User: A patch of helices and loops on the Janthinobacterium SMI1/KNR4 family protein SUKH-1 mixes aromatic rings, charged groups and exposed backbone. How can an antibody Fv match all three?

Target: MRLAPVIAAVAPYWRASPGATPASLAAIEQAMGLPLPPDLHDFLCWSDGGAGDVDGQSLSLWPARELVALNGAYQLQRYLGGQCLGIGSDGGPLCLLLDYRAGATPALAYVNFGDLDPAEVRVIAPAFGEGMALLAAGLRLD

Starting Fv: VH: QVQLVQSGAEVKKPGASVKVSCKASGYTFTLFITHWVRQAPGQGLEWMGYIDPYFGITKYNEKFRGKATMTSDTSASTAYMELSSLRSDDTAVYYCARNDEDSMVLLYWGQGTTVTVSS VL: DIVMTQSPSTLSASVGDRVTITCKASQDIKNFLAWYQQKPGKAPKLLISDSSNLQSGVPSRFSGSGSGTEFTLTISSLQPDDFATYFCQQDRHMSLTFGQGTKLEIK

Backbone model:
Amino acid sequence: MRLAPVIAAVAPYWRASPGATPASLAAIEQAMGLPLPPDLHDFLCWSDGGAGDVDGQSLSLWPARELVALNGAYQLQRYLGGQCLGIGSDGGPLCLLLDYRAGATPALAYVNFGDLDPAEVRVIAPAFGEGMALLAAGLRLD
Amino acid sequence: QVQLVQSGAEVKKPGASVKVSCKASGYTFTLFITHWVRQAPGQGLEWMGYIDPYFGITKYNEKFRGKATMTSDTSASTAYMELSSLRSDDTAVYYCARNDEDSMVLLYWGQGTTVTVSS
Amino acid sequence: DIVMTQSPSTLSASVGDRVTITCKASQDIKNFLAWYQQKPGKAPKLLISDSSNLQSGVPSRFSGSGSGTEFTLTISSLQPDDFATYFCQQDRHMSLTFGQGTKLEIK
């Protein structure tokens, strides 16, 4: 998915932050051993995390400086395996994550923080950008 | 160096409420989950739920939904657990506990707070 | 919920004995199993994490084993300080559950 249509779809609902630096994103890749997909990389360079609400469904993305620490706080790699990366939440029980298990491009997915099990991960879309566009269009999680 | 210090023992009448505090020190409070565990006299350990002070997320054991309310004050590095509509079978020791750095096993425990409910 | 079942509920033993406590999970929990020791009036103390990882400061006579649904705690030569109640606990999910406990008593 091209990033510009994703930003256009998301921006009306998104409380953006100043963009992340490429150096801070490279630090995540080094610490986690996982490449950030280009669409997430470019999104975070546009808005370093942020939050949005579409039809009463809250979503947030974690800023680059907190991303490694928050993955550790929930032991996401211990519970879900080393081929995942937590990137945000719904402000409630759901964790947004990248799922690297199924292909070269990680899917956008979610899982309940209370049920961190690989079998409980639910795919939103095959890529971050597509998933964000679906959420901006009103896709409900659960 | 990690320490969890709980508020003192409480004696309450049925129908009252009680709020137990758990003051954390020696770590960054918002980067760890705080759990609450109950132990009735002569009984085993029961997980009551947890609070994530970073996101404000709580998860309750269904048995305690509506009975327990878990909150935190991040500026004071303190977790709270309030029990409402107390009954005699709420008499127990209540522990706060924090997970290990590498797992969700409970490495650090408060000293426990005895709540006694009697008429 | 994952149900944790310990056996026996009470175990009588003498100093120097080898004792074994068993914990069964109602479903596969991999190695996500902890063991705690609790003495009267005290908070539980973590002994073992991840089924077999001995915590710092815990005597080497304690050991744990198992994976999946069956786990054991072994004390190779019982000492007077070991008379306590022992609990298993799963952390396969963040909704934690404990076994009902095993009281280890002096014979």

Model: Comparing each candidate with the incumbent, the best design so far, suggests which side chains suit each part. All structures and binding outcomes are computed rather than measured. H: and L: mark the binder's heavy and light chains, target residues have no prefix, and numbering is sequential along each chain.

User: L:R92 forms a salt bridge with D117 and hydrogen-bonds to the L116 backbone. Is L:R92S a stronger or weaker binder than the start?

Model: Much weaker, by prediction, with no reliable pose. Serine probably lacks the reach and charge to keep those links.

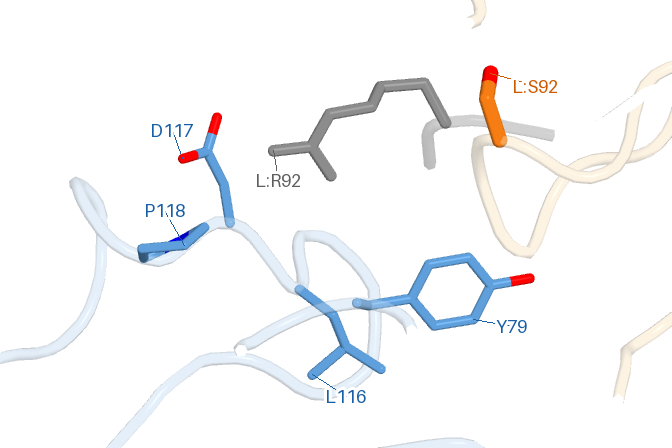
L:R92S near L116 and D117, with the old side chain gray, the new one orange and target residues blue. Dashes in these pictures mark polar contacts in a single prediction; some don't hold up in repeat predictions, and the text doesn't count them.

User: L:F32 lies against R78 and Y79. Does L:F32Y reduce the binder's hold?

Model: Yes, the predicted hold is reduced, and the pose is uncertain. The added hydroxyl may be hard to accommodate there.

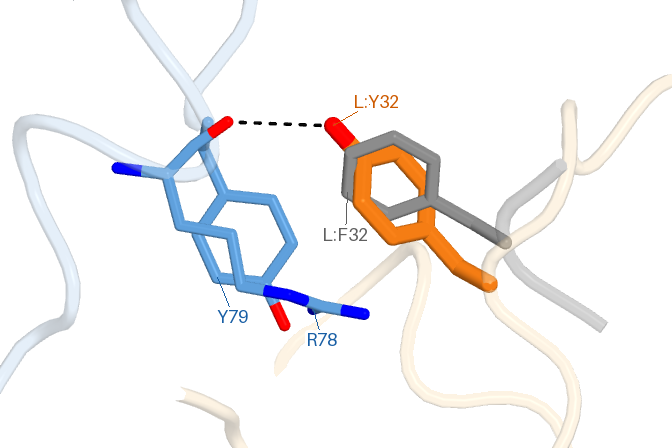
L:F32Y beside R78 and Y79.

User: H:D52 touches Y74 and hydrogen-bonds to it. What consequence does H:D52K have?

Model: Predicted binding becomes weaker, with no dependable pose. A long, positive side chain may fit poorly beside that ring.

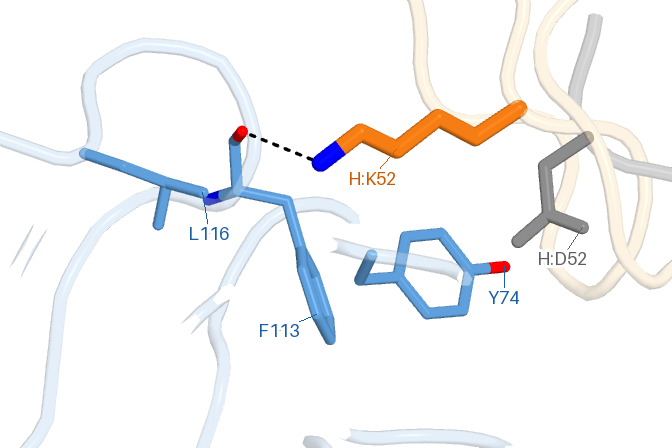
H:D52K with Y74, F113 and L116.

User: H:I33, in CDR-H1, also rests on Y74, as H:D52 does from CDR-H2. Is H:I33Y+H:D52F stronger or weaker?

Model: Much stronger in the prediction, so it becomes the incumbent. H:Y33 presses on Y74 and hydrogen-bonds to its backbone, while H:F52 covers A73 and Y74. Elsewhere, H:L31 reaches A73, H:K59 bonds to the G114 backbone and L:M94 meets G114. H:M104 and L:M94 leave Y74, and the L:R92 salt bridge goes, so that link appears dispensable here. Two rings probably cover this helix better, though neither replacement can be credited alone.

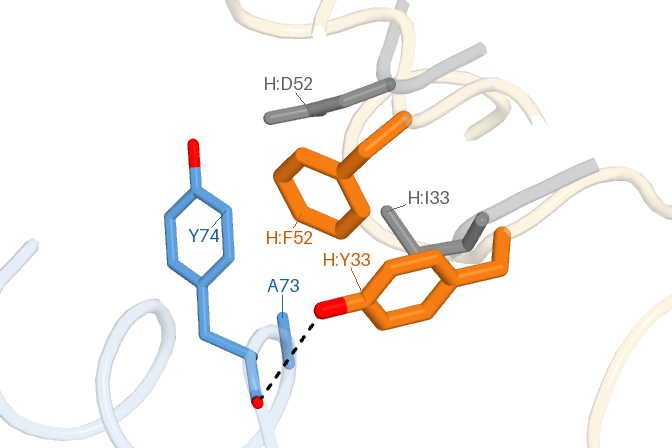
H:I33Y+H:D52F beside A73 and Y74.

User: H:Y33 now has that packing and backbone bond at Y74. Does H:Y33L loosen the hold?

Model: Yes, the modelled hold is reduced. Leucine only grazes A73. The new H:L31, H:K59 and L:M94 contacts disappear, although H:Y54 settles against E66 and H:M104 against Y74. Hydrophobicity alone seems a poor substitute for tyrosine's ring and hydroxyl.

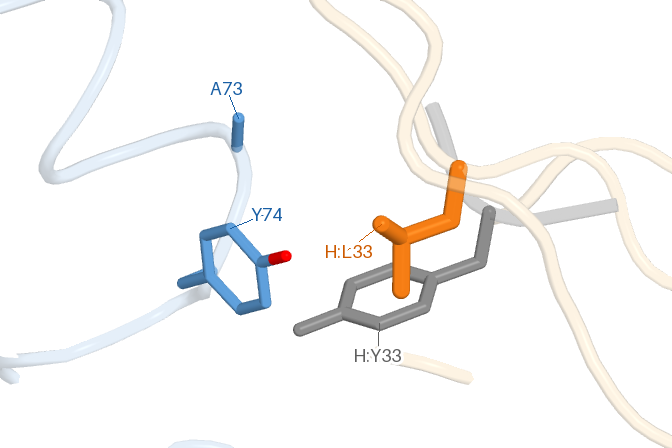
H:Y33L beside A73 and Y74.

User: H:F52 covers A73 and Y74, and L:F32 still lies against R78 and Y79. What does H:F52W+L:F32Y do to binding?

Model: Computed binding becomes much weaker, and no trustworthy pose emerges. Tryptophan's double ring may be too bulky against the helix. However, L:F32Y is already unfavorable alone in the starting design, so the loss cannot be pinned on tryptophan.

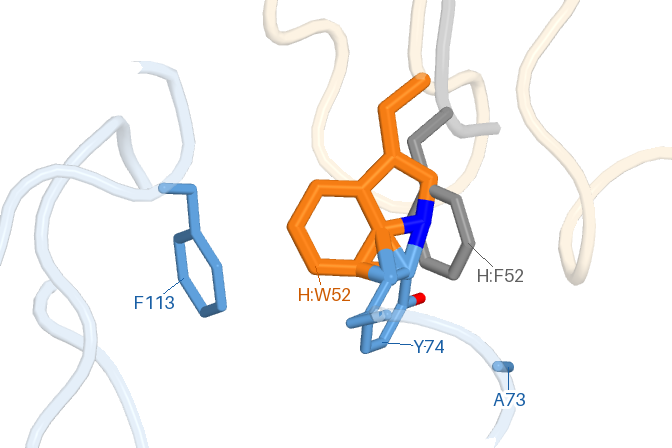
H:F52W with A73, Y74 and F113.

User: Back at H:Y33, which meets both the ring and the backbone of Y74, is H:Y33A stronger or weaker than the incumbent?

Model: It is predicted to be much weaker. Alanine makes no lasting contact with the target, probably because it is too short. The loss is larger than with leucine, which suggests that filling this space matters.

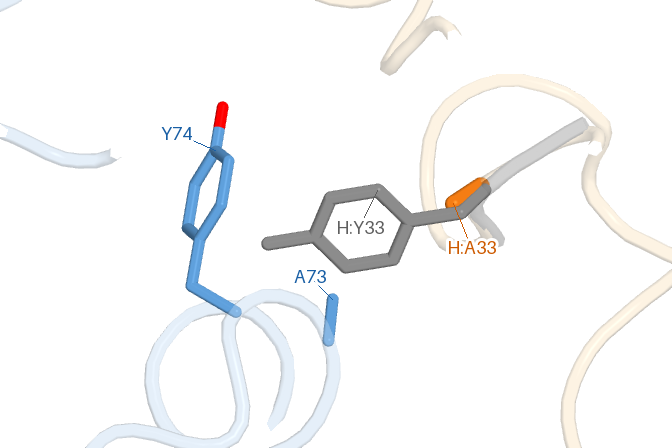
H:Y33A near A73 and Y74.

User: H:F52 sits on A73 and Y74, while H:E101 in CDR-H3 has a backbone hydrogen bond to Q75. Does H:F52I+H:E101S reduce the hold?

Model: Yes, the expected hold falls sharply. H:I52 touches Y74 and F113 but no longer A73, and H:S101 keeps the backbone bond. A branched side chain may cover the helix less well than a flat ring. Removing glutamate's charge could also matter, and this candidate cannot separate the two.

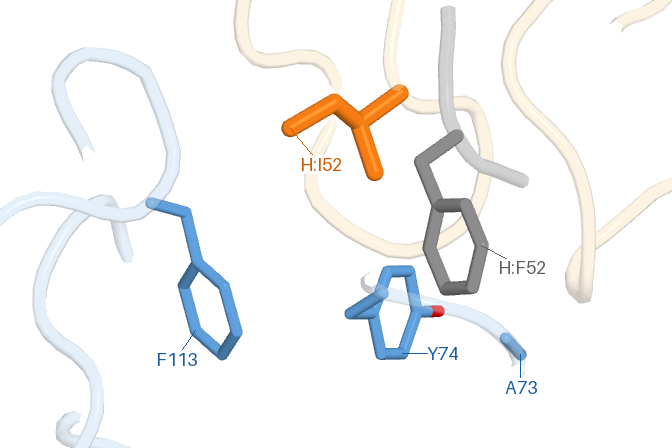
H:F52I with A73, Y74 and F113.

User: Also in CDR-H3, H:N99 only brushes Q75, and H:D102 has slight contact with Q75 and R78. What follows from H:N99H+H:D102H?

Model: Modelled binding becomes much weaker, with no reliable placement of the binder. Such light contacts do not explain the loss. The two histidines might crowd or reshape the loop, but either one could be responsible.

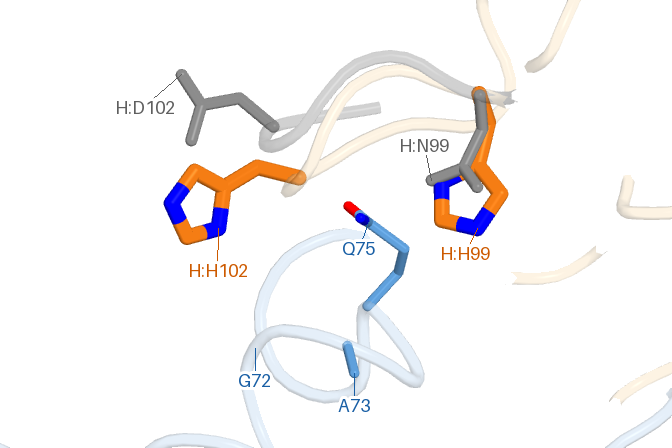
H:N99H+H:D102H near G72, A73 and Q75, with the candidate laid onto the earlier design's pose.

User: H:I57, in CDR-H2, contacts Y74, G92 and F113. Is the H:I57L candidate a stronger or weaker binder?

Model: Much stronger, by prediction, and it is the new incumbent, carrying H:I33Y+H:D52F along. Of those three contacts, leucine keeps only F113, so the contacts do not account for the gain. The two side chains are equal in size, but leucine branches farther from the backbone and may let the loop sit more comfortably.

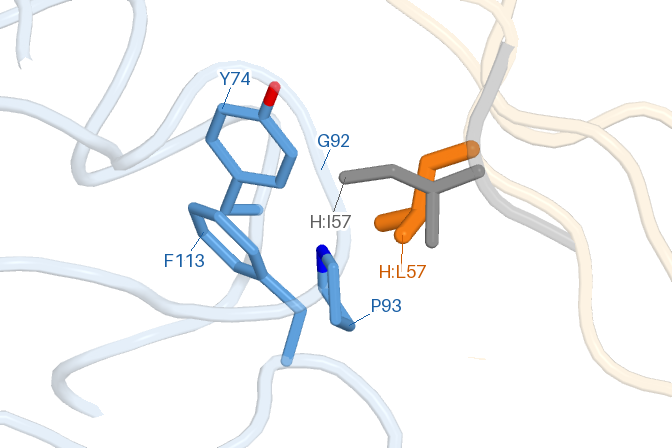
H:I57L with Y74, G92, P93 and F113.

User: H:Y50 just grazes F113 and G114. Does H:Y50F weaken the grip on the target?

Model: Yes, the predicted grip is far weaker, and the pose becomes uncertain. Only a hydroxyl is removed, and the faint target contacts offer no explanation. It may help organize neighboring binder residues.

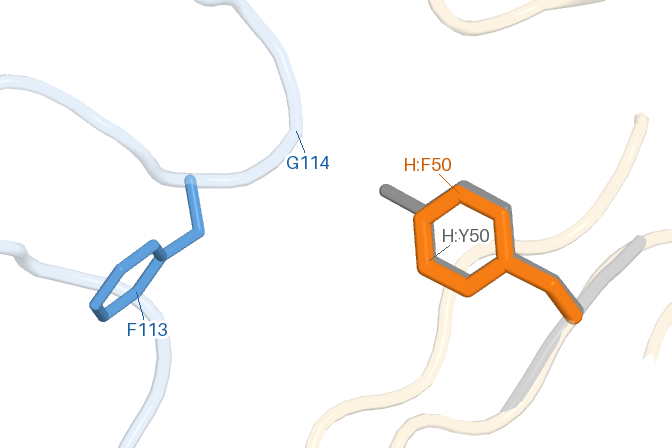
H:Y50F near F113 and G114, with the candidate superimposed on the earlier design's pose.

User: H:Y33 still rests on Y74 and bonds to its backbone, whereas L:R92 now only skims Y79. What consequence does H:Y33R+L:R92K have?

Model: Computed binding becomes much weaker, and the binder adopts a different pose. H:R33 hydrogen-bonds to the backbone of A9, and L:K92 forms a salt bridge with D53. These links belong to another arrangement, so they add nothing to the original interface. Losing the tyrosine is a plausible cause, given the other results there, though the lysine may contribute.

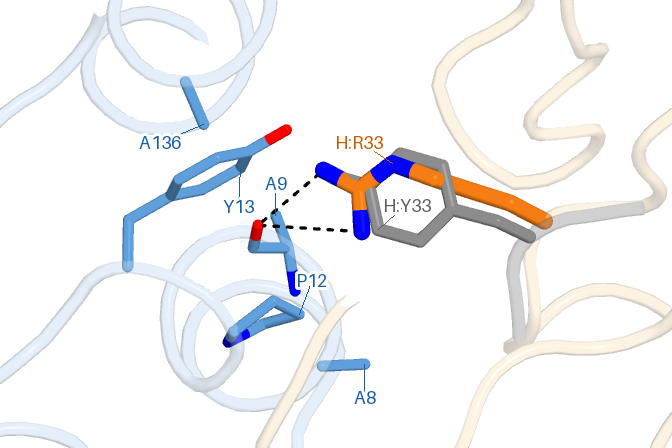
H:Y33R near A8, A9, P12 and Y13, with the old binder laid onto the new pose.

User: L:D91, in CDR-L3, makes a salt bridge with R78 and a backbone hydrogen bond to Y79. Is L:D91S stronger or weaker?

Model: Much weaker in the prediction. Serine finds no stable contact and the pose shifts, breaking the bonds from H:K59 to G114 and from H:E101 to Q75. The charge pair with R78 probably helps position the whole Fv, including the heavy chain.

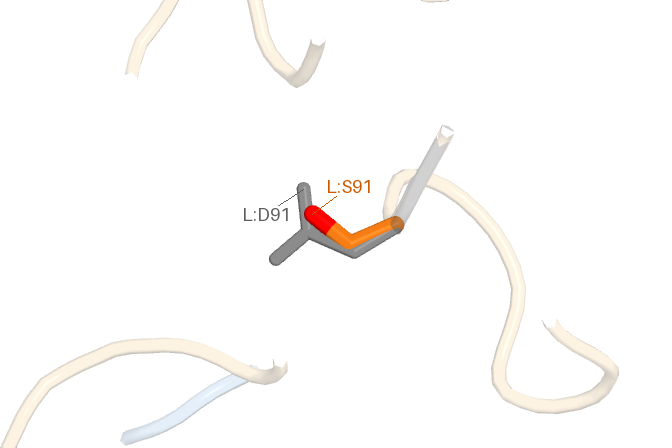
L:D91S, with the old binder laid onto the new pose and no target residue close enough to draw.

User: H:Y54 hydrogen-bonds to E66 and leans on L70, and H:Y33 holds Y74. Does H:Y33V+H:Y54L reduce the hold?

Model: Yes, the modelled hold is greatly reduced, with no dependable pose. Both replacements remove a ring and a hydroxyl, which likely costs packing and hydrogen bonds along the helical surface. Since H:Y33 is sensitive by itself, the effect of H:Y54L alone is unknown.

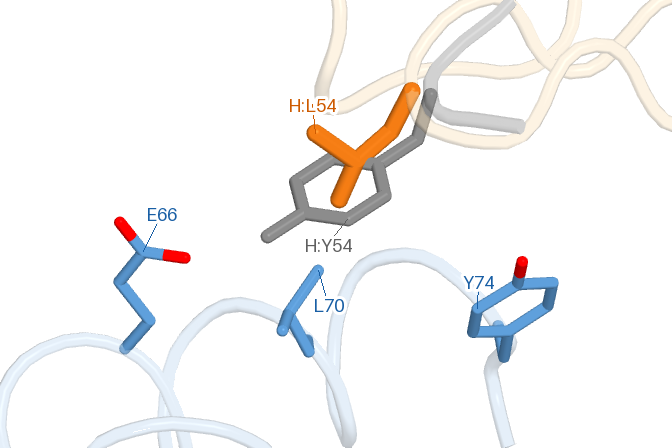
H:Y54L with E66, L70 and Y74.

User: L:D91 pairs with R78 and bonds to Y79, and asparagine has nearly the same shape as aspartate. What does L:D91N do to binding?

Model: Predicted binding becomes much weaker. Asparagine keeps no persistent contact and the pose shifts. H:E101 loses its bond to Q75, H:S103 leaves R78 and L:M94 leaves L116. Together with the serine result, this suggests that the position needs the negative charge, and that polarity and similar size are not enough.

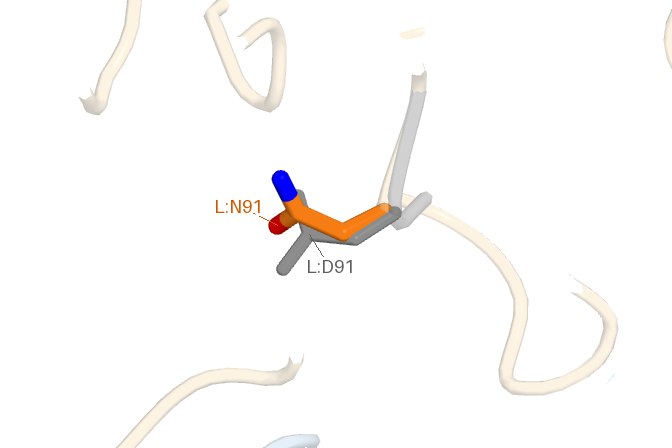
L:D91N, with the old binder superimposed on the new pose and no target residue near enough to appear.

User: H:F55 lies loosely near S60, W62, Y74, S89 and G91. Is H:F55D a stronger or weaker binder than the incumbent?

Model: Stronger, by prediction, so it takes over. H:D55 touches Y74 and hydrogen-bonds to it, while H:L57 gains packing against G92 and P93. A carboxylate is a good acceptor for a tyrosine hydroxyl, and a directed bond is probably worth more here than a loosely seated ring.

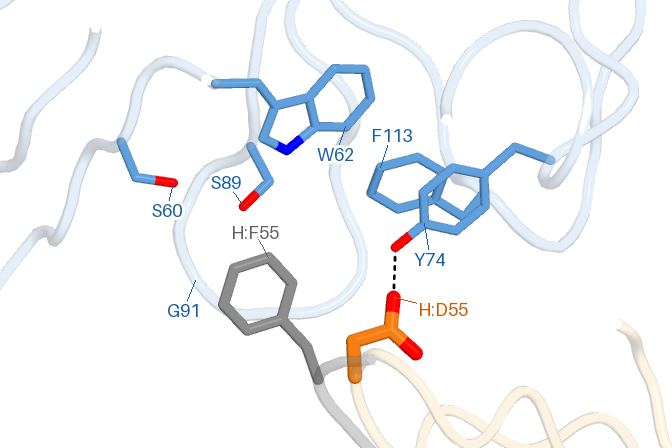
H:F55D with S60, W62, Y74, S89 and G91.

User: Which design is best overall?

Model: The one carrying H:I33Y+H:D52F+H:F55D+H:I57L, with the light chain unchanged. It is predicted to bind far better than the start, and its interface is modelled with confidence.

Final Fv: VH: QVQLVQSGAEVKKPGASVKVSCKASGYTFTLFYTHWVRQAPGQGLEWMGYIFPYDGLTKYNEKFRGKATMTSDTSASTAYMELSSLRSDDTAVYYCARNDEDSMVLLYWGQGTTVTVSS VL: DIVMTQSPSTLSASVGDRVTITCKASQDIKNFLAWYQQKPGKAPKLLISDSSNLQSGVPSRFSGSGSGTEFTLTISSLQPDDFATYFCQQDRHMSLTFGQGTKLEIK

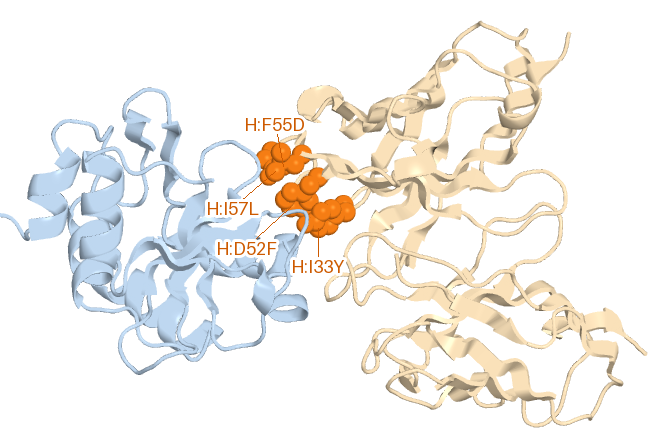
The whole final complex, with the target pale blue, the binder pale orange and the side chains that differ from the start as orange spheres.

User: What does this target want from a binder?

Model: The predictions favor two anchors on the helical surface. Around A73 and Y74, they favor the rings of H:Y33 and H:F52, with H:D55 as a hydrogen-bond partner for Y74. In the final model H:Y33 keeps its packing without the backbone bond, so its ring may matter most. Around R78 and Y79, they favor a negative charge at L:D91 and a plain phenyl ring at L:F32. L:D50 also pairs with R78, though it is untested.

Supporting these, H:L57 supplies hydrophobic contact with G92, P93 and F113, and H:Y54 reaches E66 and L70. H:K59 bonds to the G114 backbone, CDR-H3 makes backbone bonds to Q75 and R78, and H:M104 and L:M94 rest on Y79.

The predictions argue against smaller aliphatic residues in place of H:Y33, neutralizing L:D91, adding a hydroxyl to L:F32 or removing one from H:Y50. In the starting design they also disfavor H:D52K and L:R92S. Tryptophan or isoleucine in place of H:F52, and the CDR-H3 histidines, fare poorly but appear only in paired replacements. Light contact is a poor guide to what can change, since replacing H:F55 improves predicted binding while replacing H:Y50 sharply weakens it.